# Designing a Minibinder for Twitching Motility Protein PilT

The target is twitching motility protein PilT from Verrucomicrobiales.

Target sequence: MAWVVDSCILLDIALADPQFGSASAQCVASRLADGVVACPVSQIEIVPQFGGQMAQVRHFLKQSGIQHHIDWIEADTEAAADGWAAYVKAKRAGQTLKRPIADIQIGGFALRFQDIITRNPDDFRPWFPGLVIIEP

Starting binder sequence: MKRILKYLESSKPYLKKQFSPEQVDEIMRRSREALKKEKLGDSPEDFLKGIEEIHKVIEDVKNQ

The two are predicted to dock like this:
């Protein structure tokens, strides 16, 4: 089963973060045989690093072996909606100040693949407790 | 090898935002040397290995 990669990992690799880039690149490289996927939301989130040009995003992902043509499907909407409902319940109880809409969408997509690579497990675990999370 | 070297050159503007001119020159020089030693091809695995090696240089220069 393929691994979904969070936006922060893509930014680490693209030389945006000199502290984490080596570990993130190694983590992705070791999983290429299983498949590594950047969902549509993550592709959008990283585009400013590439001057706003999706062609440059696609070129980087292709060179890295990261799959980037996996469409959003109805099941992903349902999973994201469940995560959003959990977030709204937690926010009403005063448990968080974040507005994690991008993370909720990424986590919802990732549930179909059961796995996510991220440096920020707390952005996903409360809303997607069944998701397997790998930190580089 | 040509893909990772091209990527390294394209990263220079981003490095200039974070490092002094002397640091950028050192990063570029040492990265080219490290990439040469790895004898990398153009596969995705080799591209990511090259990125890993470049970031090791960046981290080392940052910590000097």
């Amino acid at each position: 089963m393929a691994w979904v990669v969070d936006s922060c990992i893509l930014l680490d690799i693209a030389l945006a973060d000199p502290q984490f880039g080596s570990a993130s690149a190694q983590c992705v490289a070791s999983r290429l045989a299983d498949g590594v996927v950047a969902c549509p939301v993550s592709q959008i989130e990283i585009v400013p690093q590439f001057g706003g040009q999706m062609a440059q995003v696609r070129h980087f992902l292709k060179q890295s072996g990261i799959q980037h043509h996996i469409d959003w499907i109805e099941a992903d909407t349902e999973a994201a909606a469940d995560g959003w409902a959990a977030y709204v319940k937690a926010k009403r109880a005063g448990q968080t100040l974040k507005r994690p809409i991008a993370d909720i969408q990424i986590g919802g997509f990732a549930l179909r693949f059961q796995d996510i690579i991220t440096r920020n497990p707390d952005d996903f675990r409360p809303w997607f407790p069944g998701l397997v999370i790998i930190e580089p | 090898m040509k893909r990772i070297l091209k990527y390294l050159e394209s990263s220079k503007p981003y490095l200039k935002k974070q490092f002094s001119p002397e640091q950028v020159d050192e990063i570029m020089r040492r990265s080219r040397e490290a990439l040469k030693k790895e004898k990398l091809g153009d596969s995705p695995e080799d591209f990511l290995k090259g990125i890993e090696e470049i970031h090791k240089v960046i981290e080392d220069v940052k910590n000097q």

All structures and binding outcomes here are predictions drawn from modelled target–binder complexes, not measurements.

## F19I + E59N

Q: How would you characterise the predicted impact of F19I + E59N on the bound state, with the starting binder as the reference?

A: It is strongly destabilised, and no reliable complex emerges. In the reference, binder Phe19 lies in a loop without lasting target contact, while Glu59, on helix 3, only grazes target Pro18 and Gln19. Such sparse contacts do not explain the loss. Phe19 may support the binder's own fold.

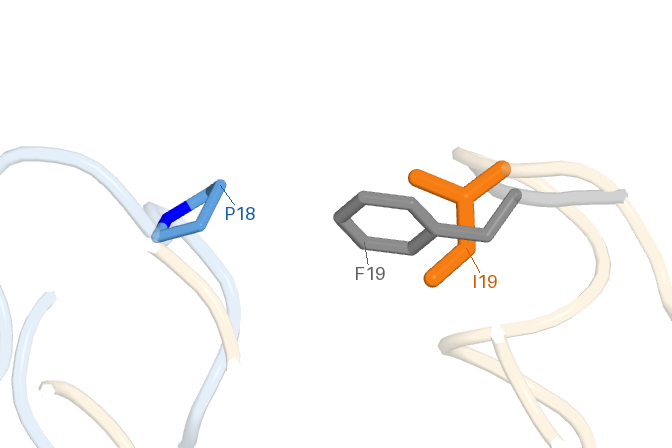
F19I is overlaid on the reference pose near target Pro18, with the old side chain gray, the new one orange and target residues blue. Throughout, dashed lines are the polar contacts of just the one model drawn; the text goes by what most predictions agree on, which may be fewer bonds.

## E45R + I54F

Q: Is E45R + I54F predicted to strengthen the binder's hold on the target?

A: No, modelled binding gets weaker. On helix 3, binder Glu45 rests against target Leu32, which Arg45 only brushes. Phe54 swaps Ile54's faint contact with target Leu15 for an equally faint one with Ala16. Elsewhere, binder Tyr7 leaves target Phe60, and binder His55 loses its hydrogen bond to the target's Asp12 backbone. The bulkier side chains may shift the binder's seating.

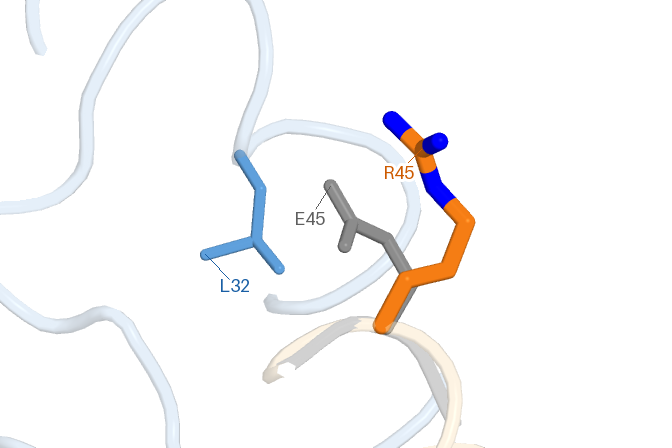
E45R is shown beside target Leu32.

## R3G + L48A

Q: Is R3G + L48A expected to enhance or reduce affinity?

A: It is expected to reduce it sharply, leaving no dependable pose. Binder Leu48, on helix 3, fills a largely nonpolar patch formed by target Val28, Ala29, Leu32 and Ser64, and alanine is probably too short to do so. Binder Arg3 only skims target Gln63, but glycine could loosen helix 1, so either substitution may contribute.

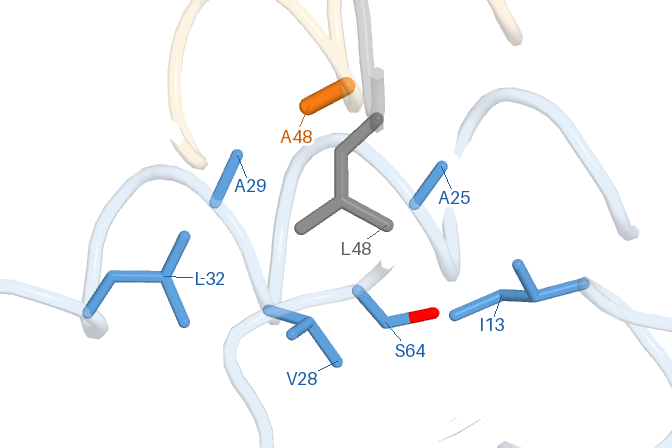
L48A is shown with target Ile13, Ala25, Val28, Ala29, Leu32 and Ser64.

## F19R + E59M

Q: Is F19R + E59M predicted to disrupt the binder's association with the target?

A: Yes, severely: the binder finds no convincing placement. Again, Phe19's distance from the interface and Glu59's light touch on target Pro18 and Gln19 offer no explanation. Both designs that replace Phe19 fare badly, which fits a structural role for its ring, although both also alter position 59.

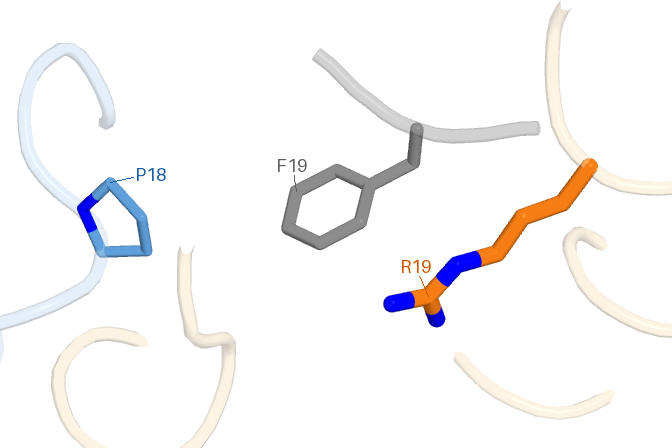
F19R is overlaid on the reference pose near target Pro18.

## I51V + E59G

Q: If we introduce I51V + E59G, should we expect the binder to improve?

A: No, expect a decline. On helix 3, Val51 retains Ile51's contacts with target Ile13 and Ala25, while Gly59 gives up a marginal contact. Binder Leu48 now reaches target Ile13, but Tyr7 loses target Phe60 and its hydrogen bond to the Ala14 backbone, and binder His55 loses its bond to Asp12. Valine's missing carbon may let the helix settle differently, and glycine may make it less stable.

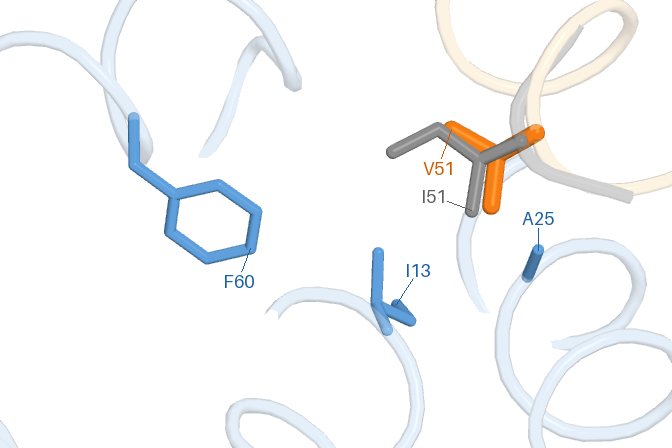
I51V is shown with target Ile13, Ala25 and Phe60.

## P44N + K56E

Q: Does P44N + K56E leave predicted binding better or worse than the reference?

A: Much worse, with no trustworthy arrangement of the two proteins. Binder Pro44, early in helix 3, sits against target Gly65, and binder Lys56 just reaches target Ser22. Asparagine removes a rigid ring that may help start the helix, while glutamate reverses a charge at the interface's edge. Their effects cannot be separated.

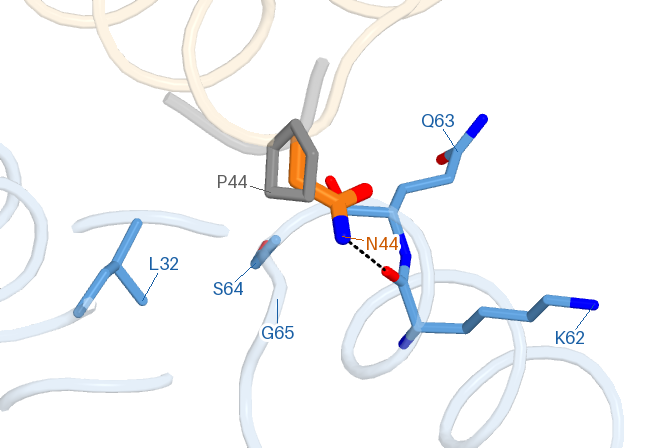
P44N is shown with target Leu32, Lys62, Gln63, Ser64 and Gly65.

## Y7M + F47A + I54K

Q: What is the predicted impact of Y7M + F47A + I54K on the bound state?

A: It is greatly destabilised, and no clear binding mode remains. Binder Tyr7, on helix 1, hydrogen-bonds to the target's Ala14 backbone and lies against Ala14, Leu15 and Phe60. Binder Phe47, on helix 3, covers target Gln63 and Ser64. The design removes both rings and puts a charge where Ile54 grazes target Leu15, so lost nonpolar packing is a plausible cause.

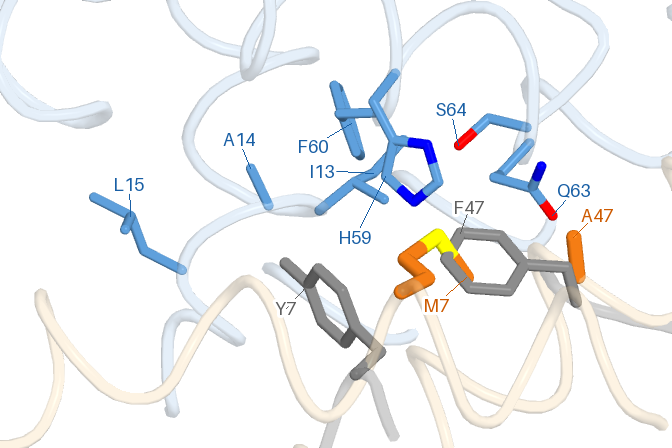
Y7M and F47A are shown with target Ile13, Ala14, Leu15, Phe60, Gln63 and Ser64.

## L48I + H55Q

Q: Does L48I + H55Q strengthen the binder's modelled grip on the target?

A: No, predicted binding is far weaker and the pose becomes uncertain. Binder His55, on helix 3, hydrogen-bonds to the backbone of target Asp12 and Ile13 and nestles against Leu15, Gly21 and Ser22. Flexible, polar glutamine may fill that space poorly. Ile48 stays nonpolar, but branches closer to the backbone than leucine and may fit less well around target Val28 and Leu32.

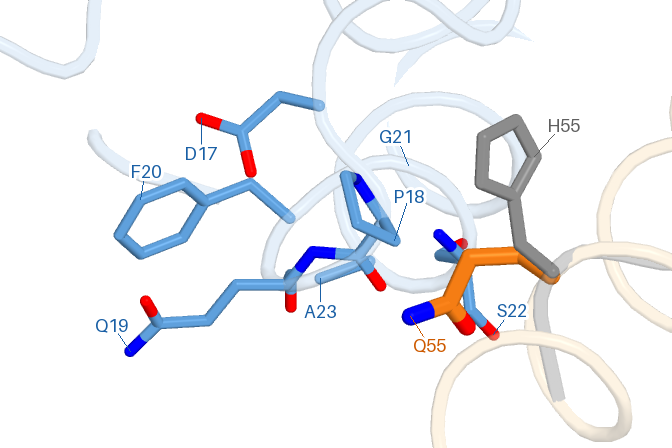
H55Q is overlaid on the reference pose beside target Asp17, Pro18, Gly21 and Ser22.

## E45A + I51V + E59K

Q: Is E45A + I51V + E59K expected to raise or lower affinity?

A: It is expected to lower it. Binder Ala45 retains little of Glu45's contact with target Leu32, Lys59 only brushes target Pro18, and Val51 still meets target Ile13 and Ala25. As with I51V + E59G, binder Leu48 gains Ile13, Tyr7 loses Phe60 and its bond to Ala14, and His55 loses its bond to Asp12. The repetition suggests that the shared valine shifts the binder, though it is never tested alone.

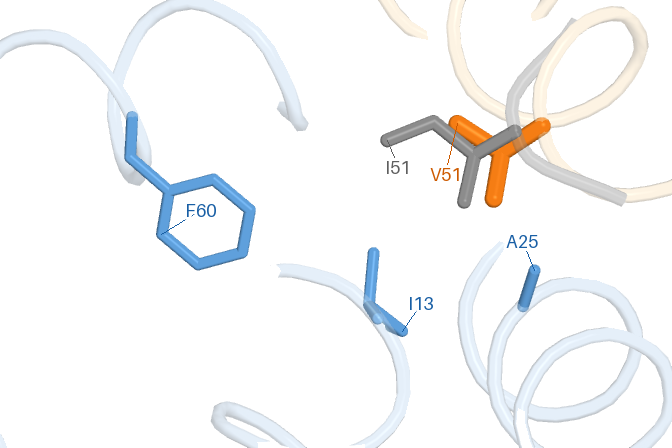
I51V is shown among target Ile13, Ala25 and Phe60.

## F47I + H55G

Q: Is F47I + H55G expected to disrupt association with the target?

A: Yes, heavily, and no credible complex forms. Binder Ile47 lacks the flat ring that Phe47 lays over target Gln63 and Ser64. Gly55 offers no side chain to target Leu15, Gly21 and Ser22, and glycine is unfavorable within helices. Helix 3 probably loses support at both sites.

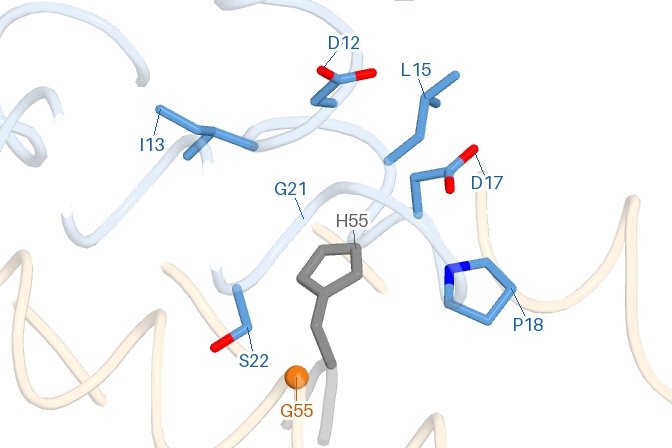
H55G is shown with target Asp12, Ile13, Leu15, Pro18, Gly21 and Ser22.

## E45V + E53Q + H55N

Q: Should we expect E45V + E53Q + H55N to improve the binder?

A: No, expect a steep decline, with the binder's position unresolved. Binder Glu53 has no persistent target contact, whereas Glu45 leans on target Leu32 and His55 on Leu15, Gly21 and Ser22. Small, polar asparagine may cover the latter surface badly. Valine and asparagine are also poor helix formers, which could weaken helix 3.

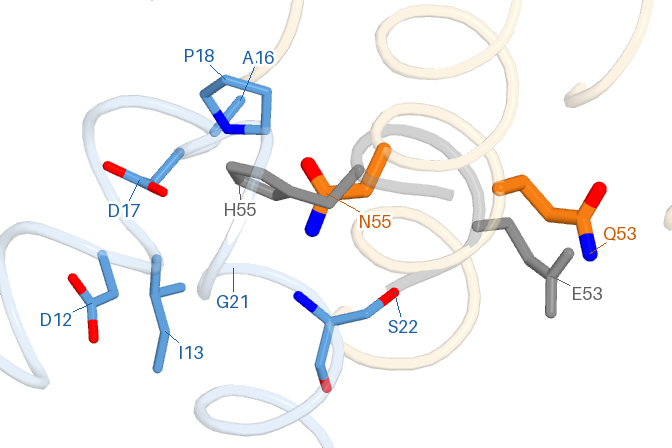
H55N and E53Q are shown with target Asp12, Ile13, Pro18, Gly21 and Ser22.

## Q18L + I51Y

Q: Is the binder predicted to bind better or worse than the reference with Q18L + I51Y?

A: Far worse, and the model yields no well-defined pose. Binder Gln18, on helix 1, only skims target Leu15, Ala16 and Pro18, while Ile51 sits against target Ile13 and Ala25. Tyrosine may be too large for that spot. Together with the valine designs, this suggests a narrow size preference at position 51.

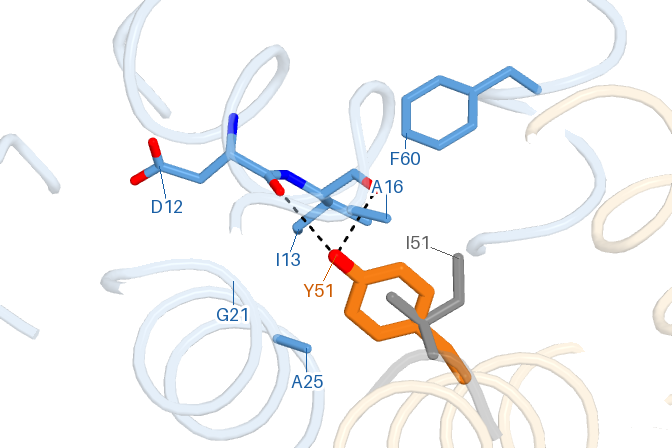
I51Y is shown with target Ile13, Ala16, Gly21, Ala25 and Phe60.

## Y7F + E52H

Q: How would you characterise the modelled effect of Y7F + E52H on the bound state?

A: It is destabilised. Binder Phe7 still meets target Ala14 and Phe60, but loses Leu15 and, lacking a hydroxyl, the hydrogen bond to the Ala14 backbone. On helix 3, His52 trades Glu52's packing against target Ser22 and Gln26 for hydrogen bonds to Ser22, including its backbone. These apparently do not make up for the losses.

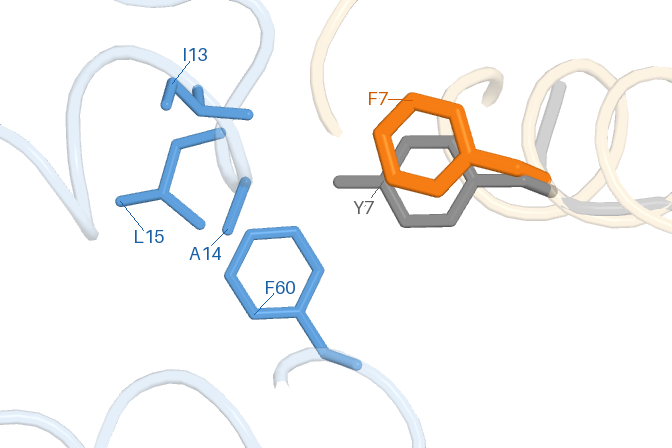
Y7F is shown with target Ile13, Ala14, Leu15 and Phe60.

## Y14R + D60E

Q: Is Y14R + D60E predicted to strengthen the binder's hold on the target?

A: Yes, predicted binding strengthens, and this design becomes the reference. On helix 1, Tyr14 hydrogen-bonds to the target's Gln49 backbone. Arg14 keeps that link, adds one to the Ala14 backbone, and lies along target Leu15, Ala16 and Gln49. Binder Arg3 also settles against target Gln63, and Ile54 against Leu15.

Arginine's reach and hydrogen-bond donors suit exposed backbone carbonyls, making it the likelier contributor. Position 60 has no sustained target contact before or after, though glutamate could help by stabilising helix 3.

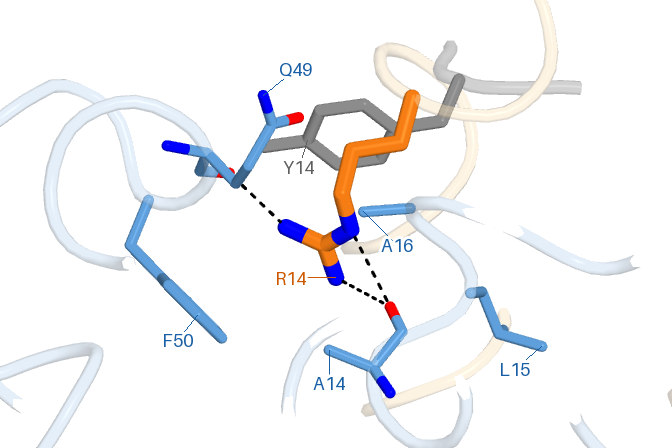
Y14R is shown with target Ala14, Leu15, Ala16, Gln49 and Phe50.

## F47Y + H55I + E59F

Q: Is F47Y + H55I + E59F expected to enhance or reduce affinity?

A: It is expected to enhance it greatly, and this design becomes the reference, retaining Y14R + D60E. In the preceding reference, binder His55 hydrogen-bonds to the backbone of target Asp12 and Pro18. Ile55 gives up those bonds and contact with Leu15, but adds Ala16 while keeping Pro18, Gly21 and Ser22. Binder Tyr47 stays over target Gln63 and Ser64 but leaves Phe60, and Phe59 only grazes target Pro18.

Elsewhere, binder Arg3 gains a hydrogen bond to target Gln63. Tyr7 moves its backbone bonding from target Ala14 to Ile13 and Ala16, losing contact with Leu15 and Phe60. A compact nonpolar residue may suit position 55 better than glutamine, asparagine or glycine, but no substitution here can be credited alone.

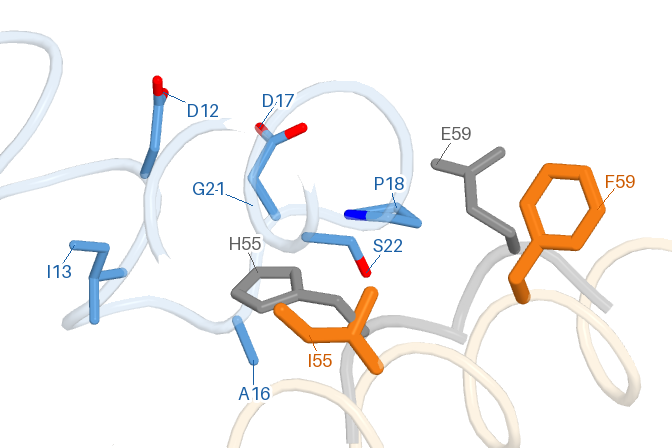
H55I and E59F are shown with target Asp12, Ile13, Ala16, Pro18, Gly21 and Ser22.

## E52M + I55M + K62R

Q: Is E52M + I55M + K62R predicted to disrupt association with the target?

A: Yes, severely, leaving no reliable pose, so the reference stands. Binder Glu52 hydrogen-bonds to target Gln26, which methionine is poorly equipped to do. Met55 is longer and more flexible than the isoleucine fitted against target Ala16, Pro18, Gly21 and Ser22, so nonpolar character alone may not suffice. Arg62 keeps the charge of binder Lys62 but may sit differently against target Pro18.

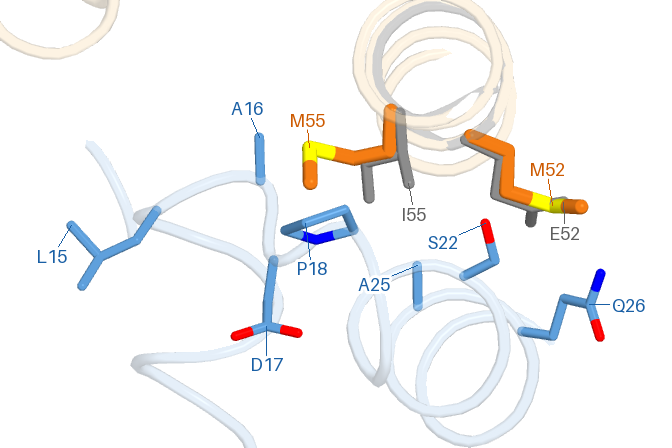
I55M and E52M are overlaid on the reference pose with target Ala16, Pro18, Ser22, Ala25 and Gln26.

## What PilT Wants From a Binder

The best design carries Y14R + F47Y + H55I + E59F + D60E. It has a confidently modelled interface and is predicted to bind far better than the starting binder.

Final binder sequence: MKRILKYLESSKPRLKKQFSPEQVDEIMRRSREALKKEKLGDSPEDYLKGIEEIIKVIFEVKNQ

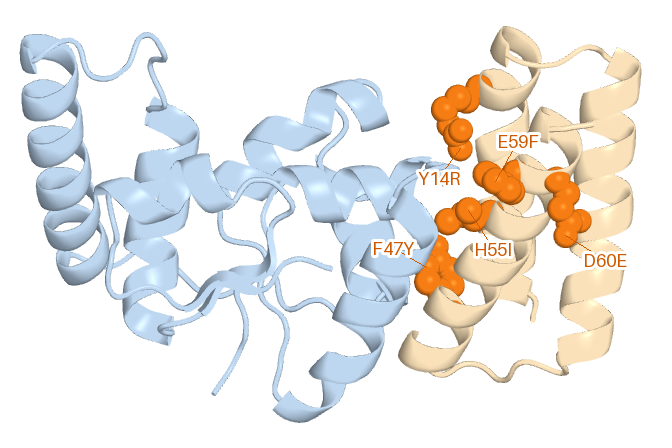
The final complex shows the target in pale blue, the binder in pale orange and the substituted side chains as orange spheres.

Because substitutions come in groups, individual preferences are inferences. Along binder helix 3, the predictions favor closely fitted nonpolar side chains: Leu48 against target Ile13, Val28 and Ala29, Ile51 against Ile13, and Ile55 against Ala16, Pro18, Gly21 and Ser22. They also favor an aromatic ring at position 47 over target Gln63 and Ser64. Around this core, binder Pro44 meets target Ser64 and Gly65, Glu45 meets Leu32, Glu52 hydrogen-bonds to Gln26, and Lys62 rests on Pro18.

On helix 1, the predictions favor long hydrogen-bond donors. In the final model, binder Tyr7 bonds to the backbone of target Ile13 and Ala16, Arg14 to that of Leu15, and Arg3 to Gln63.

The predictions disfavor designs that shrink or reshape Leu48, resize Ile51, remove the ring at 47 or the hydroxyl at 7, or put glycine, asparagine, glutamine or methionine at 55. Replacing binder Phe19 also looks risky, even though it has no lasting contact with the target.